The target is a DUF1902 domain-containing protein from Micromonosporaceae.

Target sequence: MSRAYRVIVTREDDAWLADVPDLPGTQTFARNLPSLDANVREAIALTEDLPEGAEVDLAISYEYRTGDA

Starting nanobody, numbered sequentially along the chain: QVQLQESGGGLVQAGGSLRLSCAASGRISKILTVGWFRQAPGKEREFVATIYARAGNTYYTDSVKGRFTISRDNAKNTVYLQMNSLKPDDTAVYYCAANEPGSGIPSSAGAYAYWGQGTQVTVSS

Predicted structure:
């Protein structure tokens, strides 16, 4: 059974920001959502000591929120 | 521990180009991002650009977009900053830094645990 990670996505200026509540301090950013997804998967995989390439199989639940812009 | 060594700084005329290098060694498998920061005399260290170690995605501060390019050579564990169309306002000490996940947003200097010694870039008018 795969572990699902909640990822909170906000928009600030010209960037998308992601925060992973279950992994405090794990934050990423990107200009677009496909890049944000890749960056988030990398950050989670590094935090969990997963082998390179395993990040594509992570179960992620994205929650899009209006940021405090 | 991660060691970072910058090189490639120097004196250049406005409109010129320089390429900075950041060679990484040590326990680099946990690095999420490598970033460049710069600090001019009397100013706070500011974010310039970052690259994600595996995904390769990049992000630039607005003042350097279109002029600077960050890139990597994973075989050499080296990150580059190509700086074109240099302006006197780009004069600063440039620092390479490495971030691990869990330390905050990679555009903030406070999220970086490992720093190089810096390399001076001076752009004359």
């Amino acid at each position: 059974m795969s572990r699902a990670y909640r990822v909170i996505v906000t928009r600030e200026d010209d960037a998308w920001l992601a925060d992973v509540p279950d992994l405090p301090g794990t934050q990423t950013f990107a200009r677009n959502l496909p890049s944000l997804d890749a960056n988030v998967r990398e950050a989670i995989a590094l935090t969990e000591d997963l082998p390179e390439g395993a990040e594509v199989d992570l179960a992620i639940s994205y929650e899009y929120r209006t940021g405090d812009a | 521990q991660v060691q970072l060594q910058e090189s490639g700084g120097g004196l250049v005329q406005a409109g010129g180009s320089l390429r900075l290098s950041c060679a990484a060694s040590g326990r680099i498998s946990k690095i999420l991002t490598v970033g460049w920061f710069r600090q001019a005399p009397g100013k706070e260290r500011e974010f310039v650009a970052t690259i994600y170690a595996r995904a390769g995605n990049t992000y630039y501060t607005d003042s350097v977009k279109g002029r600077f390019t960050i890139s990597r050579d994973n075989a050499k564990n080296t990150v580059y900053l190509q700086m074109n169309s240099l302006k006197p306002d780009d004069t600063a000490v440039y620092y390479c830094a490495a971030n691990e996940p869990g330390s905050g947003i990679p555009s903030s200097a406070g999220a970086y645990a490992y720093w190089g010694q810096g390399t001076q870039v001076t752009v004359s008018s």

All structures and binding effects here are computed estimates that would need confirming by experiment.

The first round evaluates R54K in the binder's CDR2. R54 lies against target E42, L46 and E52, forms a salt bridge with E55, and hydrogen-bonds to E42 through its backbone. This binder is predicted to bind more weakly than the incumbent, the best design so far. Lysine keeps the salt bridge and the E42 contacts but loses L46 and E52, which suggests that covering this surface matters beyond supplying a charge.

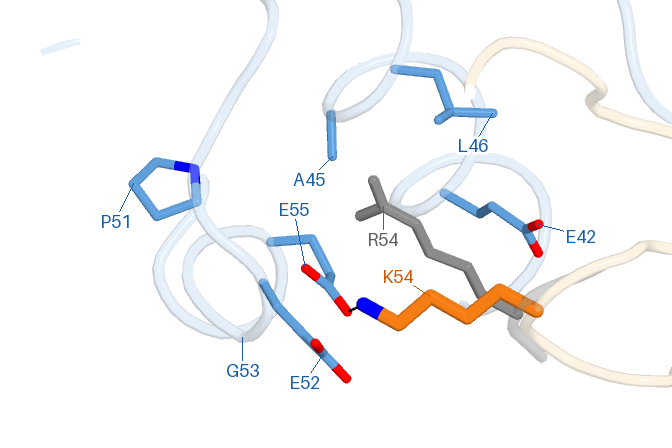
R54K near target E42, L46, E52 and E55, with the old side chain gray, the new one orange and target residues blue. Throughout, dashed lines are the polar contacts of just the one model drawn; the text goes by what most predictions agree on, which may be fewer bonds.

P101D replaces a CDR3 proline that rests on target L46. Compared with the incumbent, it is predicted to reduce affinity sharply. The variant has no reliable placement on the target. Aspartate probably suits the leucine surface poorly, and the loop may also miss proline's stiffness.

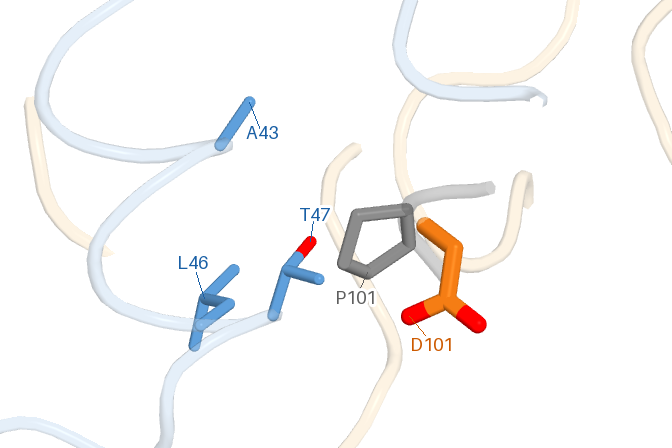
P101D beside target A43, L46 and T47.

R54K returns alongside Y59R, which replaces a CDR2 tyrosine lying across target A15, F29, A30 and R31. Swapped into the incumbent, the pair severely impairs predicted binding, and no convincing complex forms. R54K alone costs less, so Y59R probably adds damage, perhaps by trading an aromatic face for a positive charge near target R31.

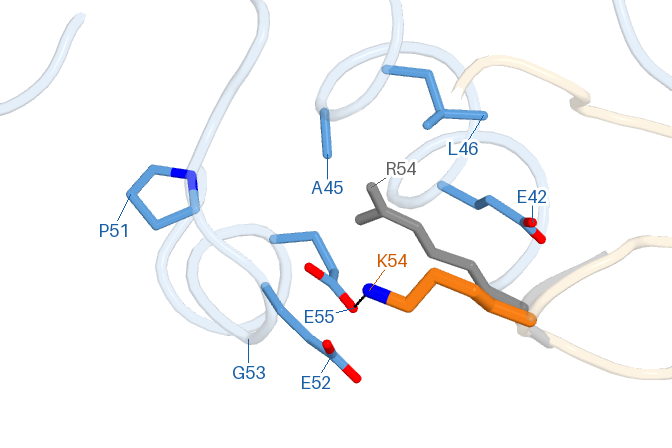
R54K with target E42, L46, E52 and E55.

In CDR1, L32D changes a leucine that sits against E42, A43 and L46 on a target helix. Here predicted binding drops steeply, leaving the binder's position uncertain. A likely cause is the loss of nonpolar contact, compounded by an acid placed next to target E42.

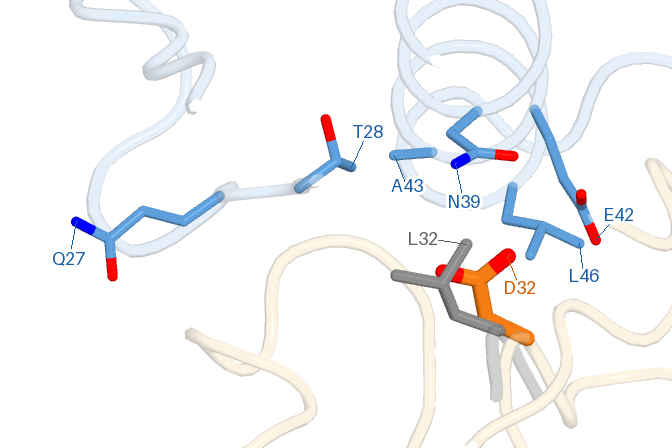
L32D, laid onto the earlier design's pose, near target E42, A43 and L46.

The next round pairs Y52N with P106A. Binder Y52 in CDR2 touches target T28, F29 and N39 and hydrogen-bonds to the F29 backbone, while P106 in CDR3 also leans on F29. The binder is now expected to bind much less readily and has no dependable pose. Both changes remove a ring beside target F29, though their effects cannot be separated.

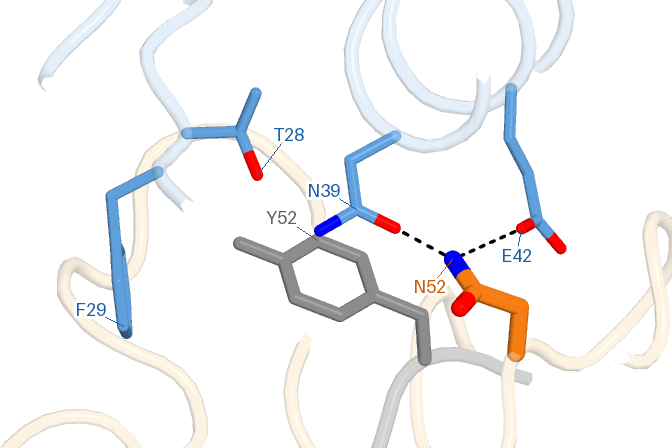
Y52N near target T28, F29, N39 and E42.

I31D and P106M are evaluated together. Binder I31 in CDR1 only grazes target L46, and P106 meets F29. This binder is predicted to bind far more weakly than the incumbent, with no credible docking. Either the new CDR1 charge or the loss of proline's constraint could be responsible.

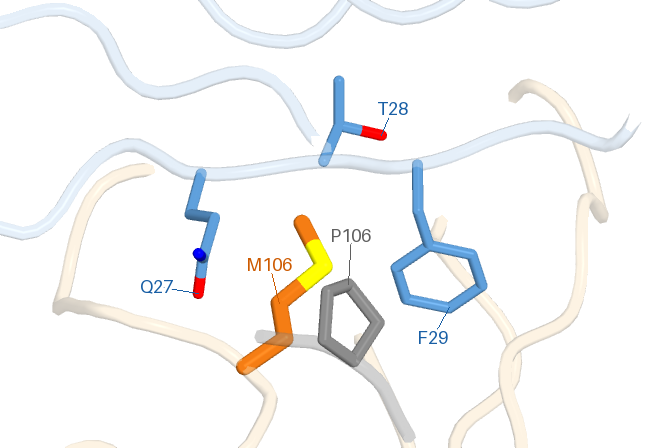
P106M beside target Q27, T28 and F29.

T50E alters a CDR2 threonine in contact with target F29. Relative to the incumbent, it is predicted to reduce affinity. The glutamate keeps F29 and forms a salt bridge with target R31, but the pose shifts. Binder Y52 gains target A30, R31 and S35 while leaving T28, and binder K30 loses its bonds to L46 and D49. The new ion pair apparently does not repay what the shift costs.

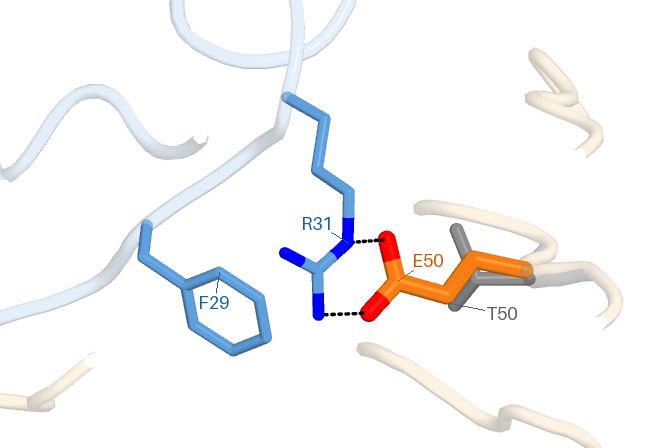
T50E with target F29 and R31, the old binder laid onto the new pose.

Y52K and Y59K replace the CDR2 tyrosines that contact the target's T28 to R31 stretch. Placed in the incumbent, they badly impair predicted binding, and the pose is unresolved. Flexible, charged lysines are probably poor substitutes for rings around target F29, although neither is tested alone.

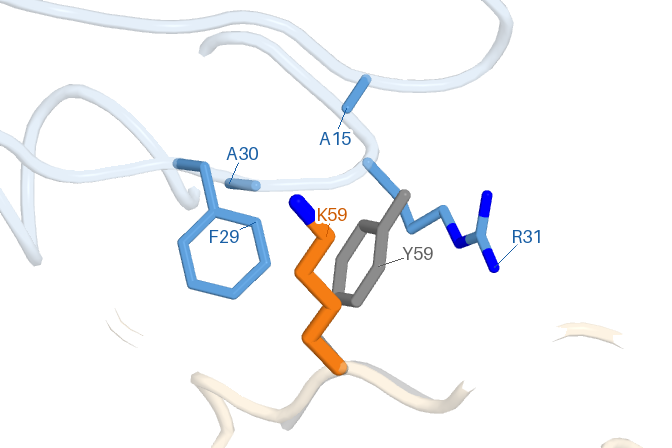
Y59K, laid onto the earlier design's pose, near target A15, F29, A30 and R31.

G102T and G104Q add side chains to CDR3. Binder G102 brushes the target's P24 to T26 loop, and G104 makes a backbone-to-backbone hydrogen bond with target G25. Here computed binding falls greatly, with no trustworthy complex. This close approach may need glycine's small size or backbone freedom at one or both positions.

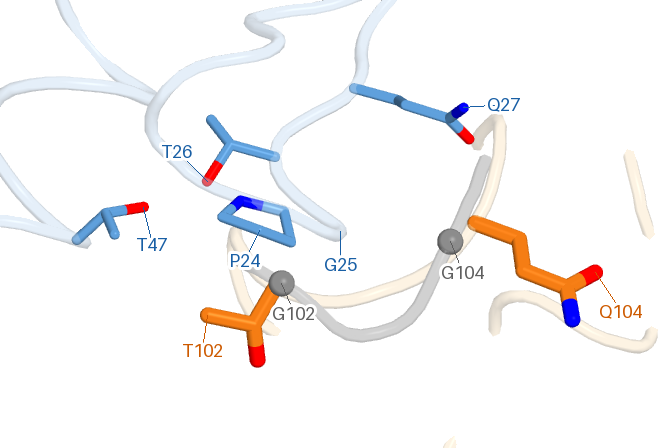
G102T and G104Q near target P24, G25, T26 and Q27.

A53R changes a CDR2 alanine whose backbone hydrogen-bonds to target E42. The binder is expected to bind about as before, and the incumbent stays. Arginine keeps that bond and adds no contact, suggesting that the main chain does the work here.

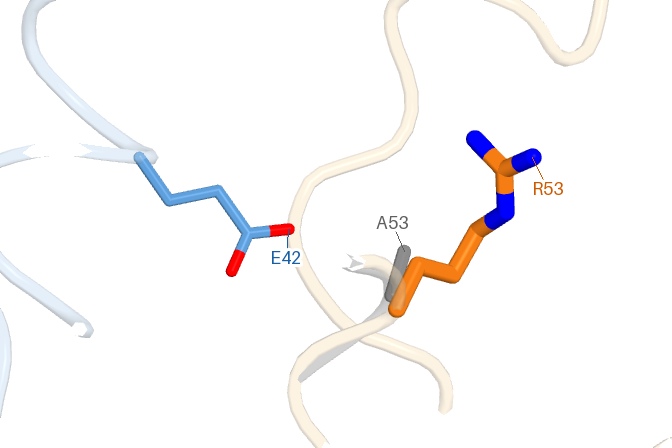
A53R next to target E42.

R54W is evaluated next, replacing the binder arginine that touches target E42, L46 and E52 and pairs with E55. This binder is predicted to bind more strongly and becomes the incumbent. Tryptophan gives up the salt bridge but keeps the backbone bond to E42, and it spreads over target E42, A45, L46, P51, E52 and E55. Together with the lysine result, this suggests that broad coverage is worth more than charge at this spot.

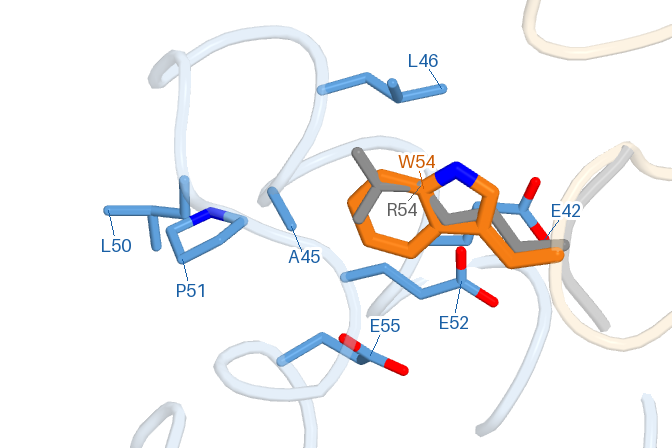
R54W among target E42, A45, L46, P51, E52 and E55.

With W54 carried forward, Y59R is paired with G102L. Binder Y59 covers target A15, F29, A30 and R31 and now hydrogen-bonds to R31, while G102 skims P24 to T26. The pair is predicted to reduce affinity heavily and yields no reliable pose. Repulsion from target R31 and crowding at the loop are both plausible causes.

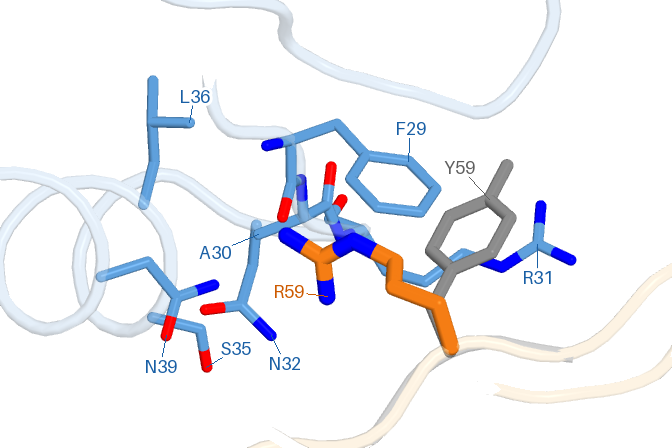
Y59R, laid onto the earlier design's pose, near target F29, A30 and R31.

Y52M and A55K both lie in CDR2, where Y52 contacts target T28, F29 and N39 and the A55 backbone bonds to E42. Swapped into the incumbent, they strongly impair modelled binding, and no convincing arrangement emerges. Methionine lacks tyrosine's ring and hydroxyl, and lysine may crowd the target helix, but neither can be singled out.

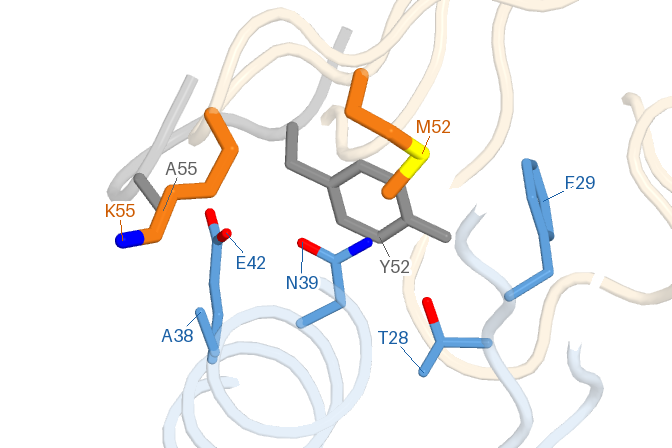
Y52M and A55K near target F29, A38, N39 and E42.

Y52P changes the same binder tyrosine alone, with its contacts to target T28, F29 and N39. Here predicted binding is far lower and the placement uncertain. Proline cannot reach as far or donate a hydrogen bond, and it may distort CDR2.

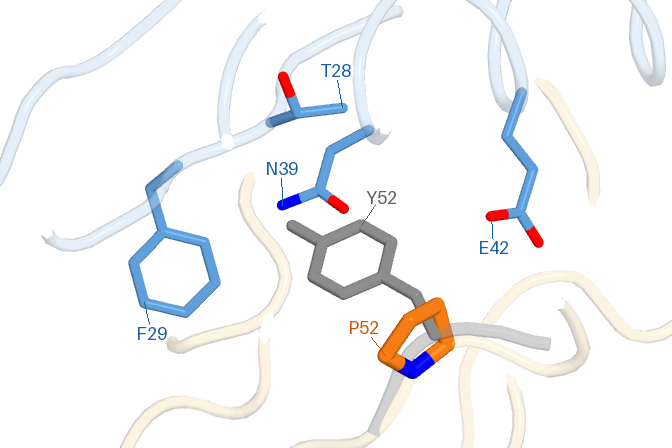
Y52P, laid onto the earlier design's pose, near target T28, F29, N39 and E42.

I31L swaps the CDR1 isoleucine at the fringe of target L46 for its isomer. The binder is now expected to bind much less readily, without a dependable pose. The contacts do not explain so large an effect.

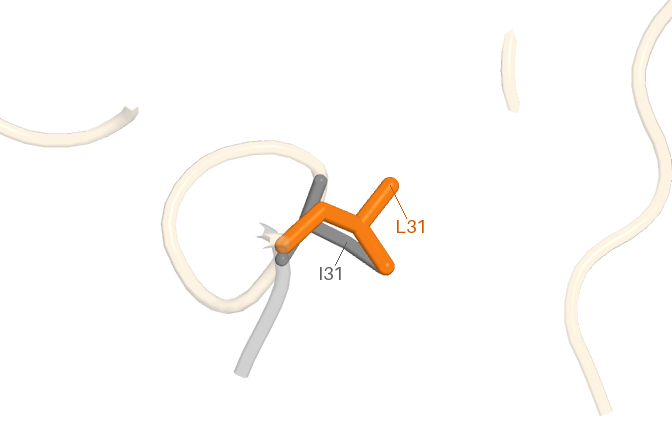
I31L, with no target residue close enough to be drawn.

N57S is evaluated with G102S. Binder N57 in CDR2 rests against target S35 and hydrogen-bonds to its backbone and to N39, while G102 lightly meets P24 to T26. This binder is predicted to bind far more weakly than the incumbent. S57 loses the hydrogen bonds and only grazes target N39, and S102 adds just a faint touch of T47. Serine is probably too short at 57, though G102S may contribute.

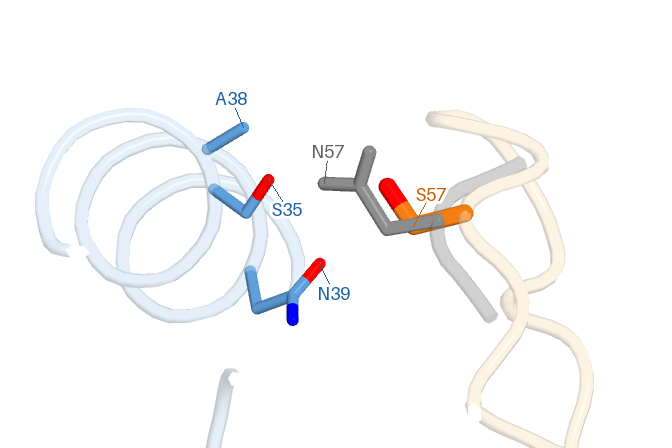
N57S beside target S35, A38 and N39.

Y52H and A53N change neighbors in CDR2. Y52 touches target T28, F29 and N39 and bonds to the F29 backbone, and A53 bonds to E42 through its own backbone. Together they are predicted to enhance affinity, and this design becomes the incumbent. H52 leaves target F29, hydrogen-bonds to T28 and lies against N39 and E42, while N53 keeps the backbone bond.

Elsewhere, binder A55 settles against target A38, N57 fits closer to N39, and G102 gains a backbone bond with G25, although I105 loses some contact with Q27. Unlike the other replacements at 52, histidine keeps an aromatic ring that can hydrogen-bond. That may explain the result, but the gain belongs to the pair.

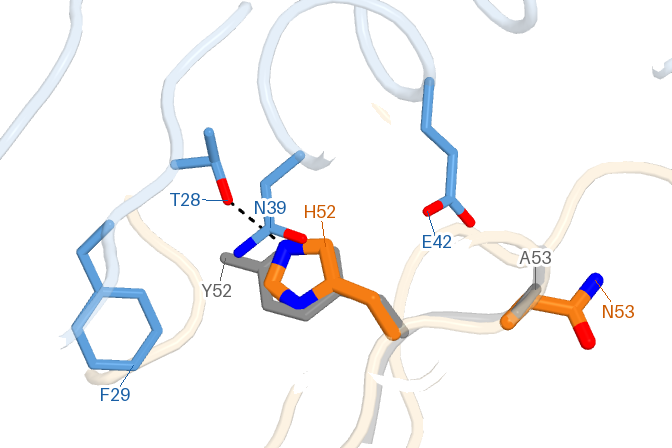
Y52H and A53N near target T28, F29, N39 and E42.

K30F and T50R go into the design carrying H52, N53 and W54. Binder K30 in CDR1 bonds to the target's L46 backbone and forms a salt bridge with D49, and T50 touches F29. The pair severely impairs predicted binding, leaving no credible complex. Phenylalanine cannot make lysine's polar bonds, and arginine may be too bulky or be repelled by target R31.

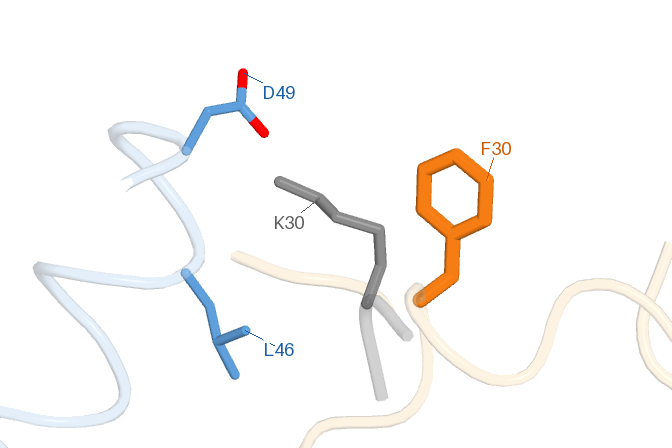
K30F, laid onto the earlier design's pose, near target L46 and D49.

The best design overall carries Y52H, A53N and R54W. It is predicted to bind better than the start, and its modelled interface is moderately confident.

Final sequence: QVQLQESGGGLVQAGGSLRLSCAASGRISKILTVGWFRQAPGKEREFVATIHNWAGNTYYTDSVKGRFTISRDNAKNTVYLQMNSLKPDDTAVYYCAANEPGSGIPSSAGAYAYWGQGTQVTVSS

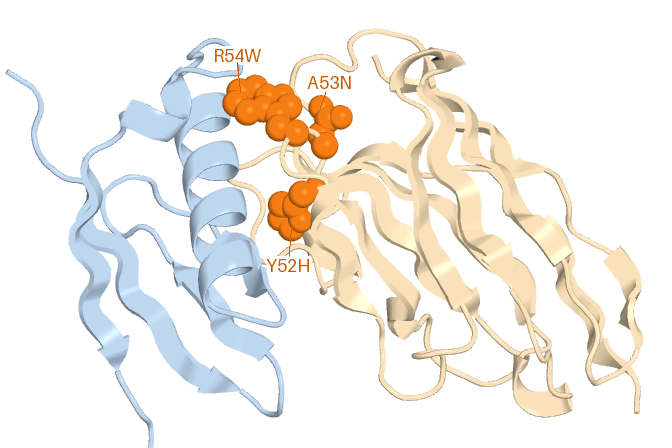
The final complex, with the target pale blue, the binder pale orange and side chains that differ from the start as orange spheres.

The predictions favor a binder that covers the target's helix around E42 and L46 and its strand around F29. Along the helix they favor a broad aromatic side chain at binder position 54, nonpolar L32 and P101, and backbone bonds from 53 to 55 to target E42. Position 53 appears tolerant of different side chains. Around target F29, the best design retains binder T50, Y59, I105 and P106, with a hydrogen-bonding ring at 52 nearby. Binder K30 and N57 supply polar links to target D49, S35 and N39, and the glycine-rich CDR3 backbone meets target G25.

The predictions disfavor acids facing target L46, lysine at binder position 54, proline at 52 and even a conservative change at 31. With less certainty, because the changes came in pairs, they also disfavor positive charge at 50 or 59, a shorter side chain at 57 and any side chain at 102 or 104. A new salt bridge that moves the binder away from its other contacts, as with T50E, is not expected to help.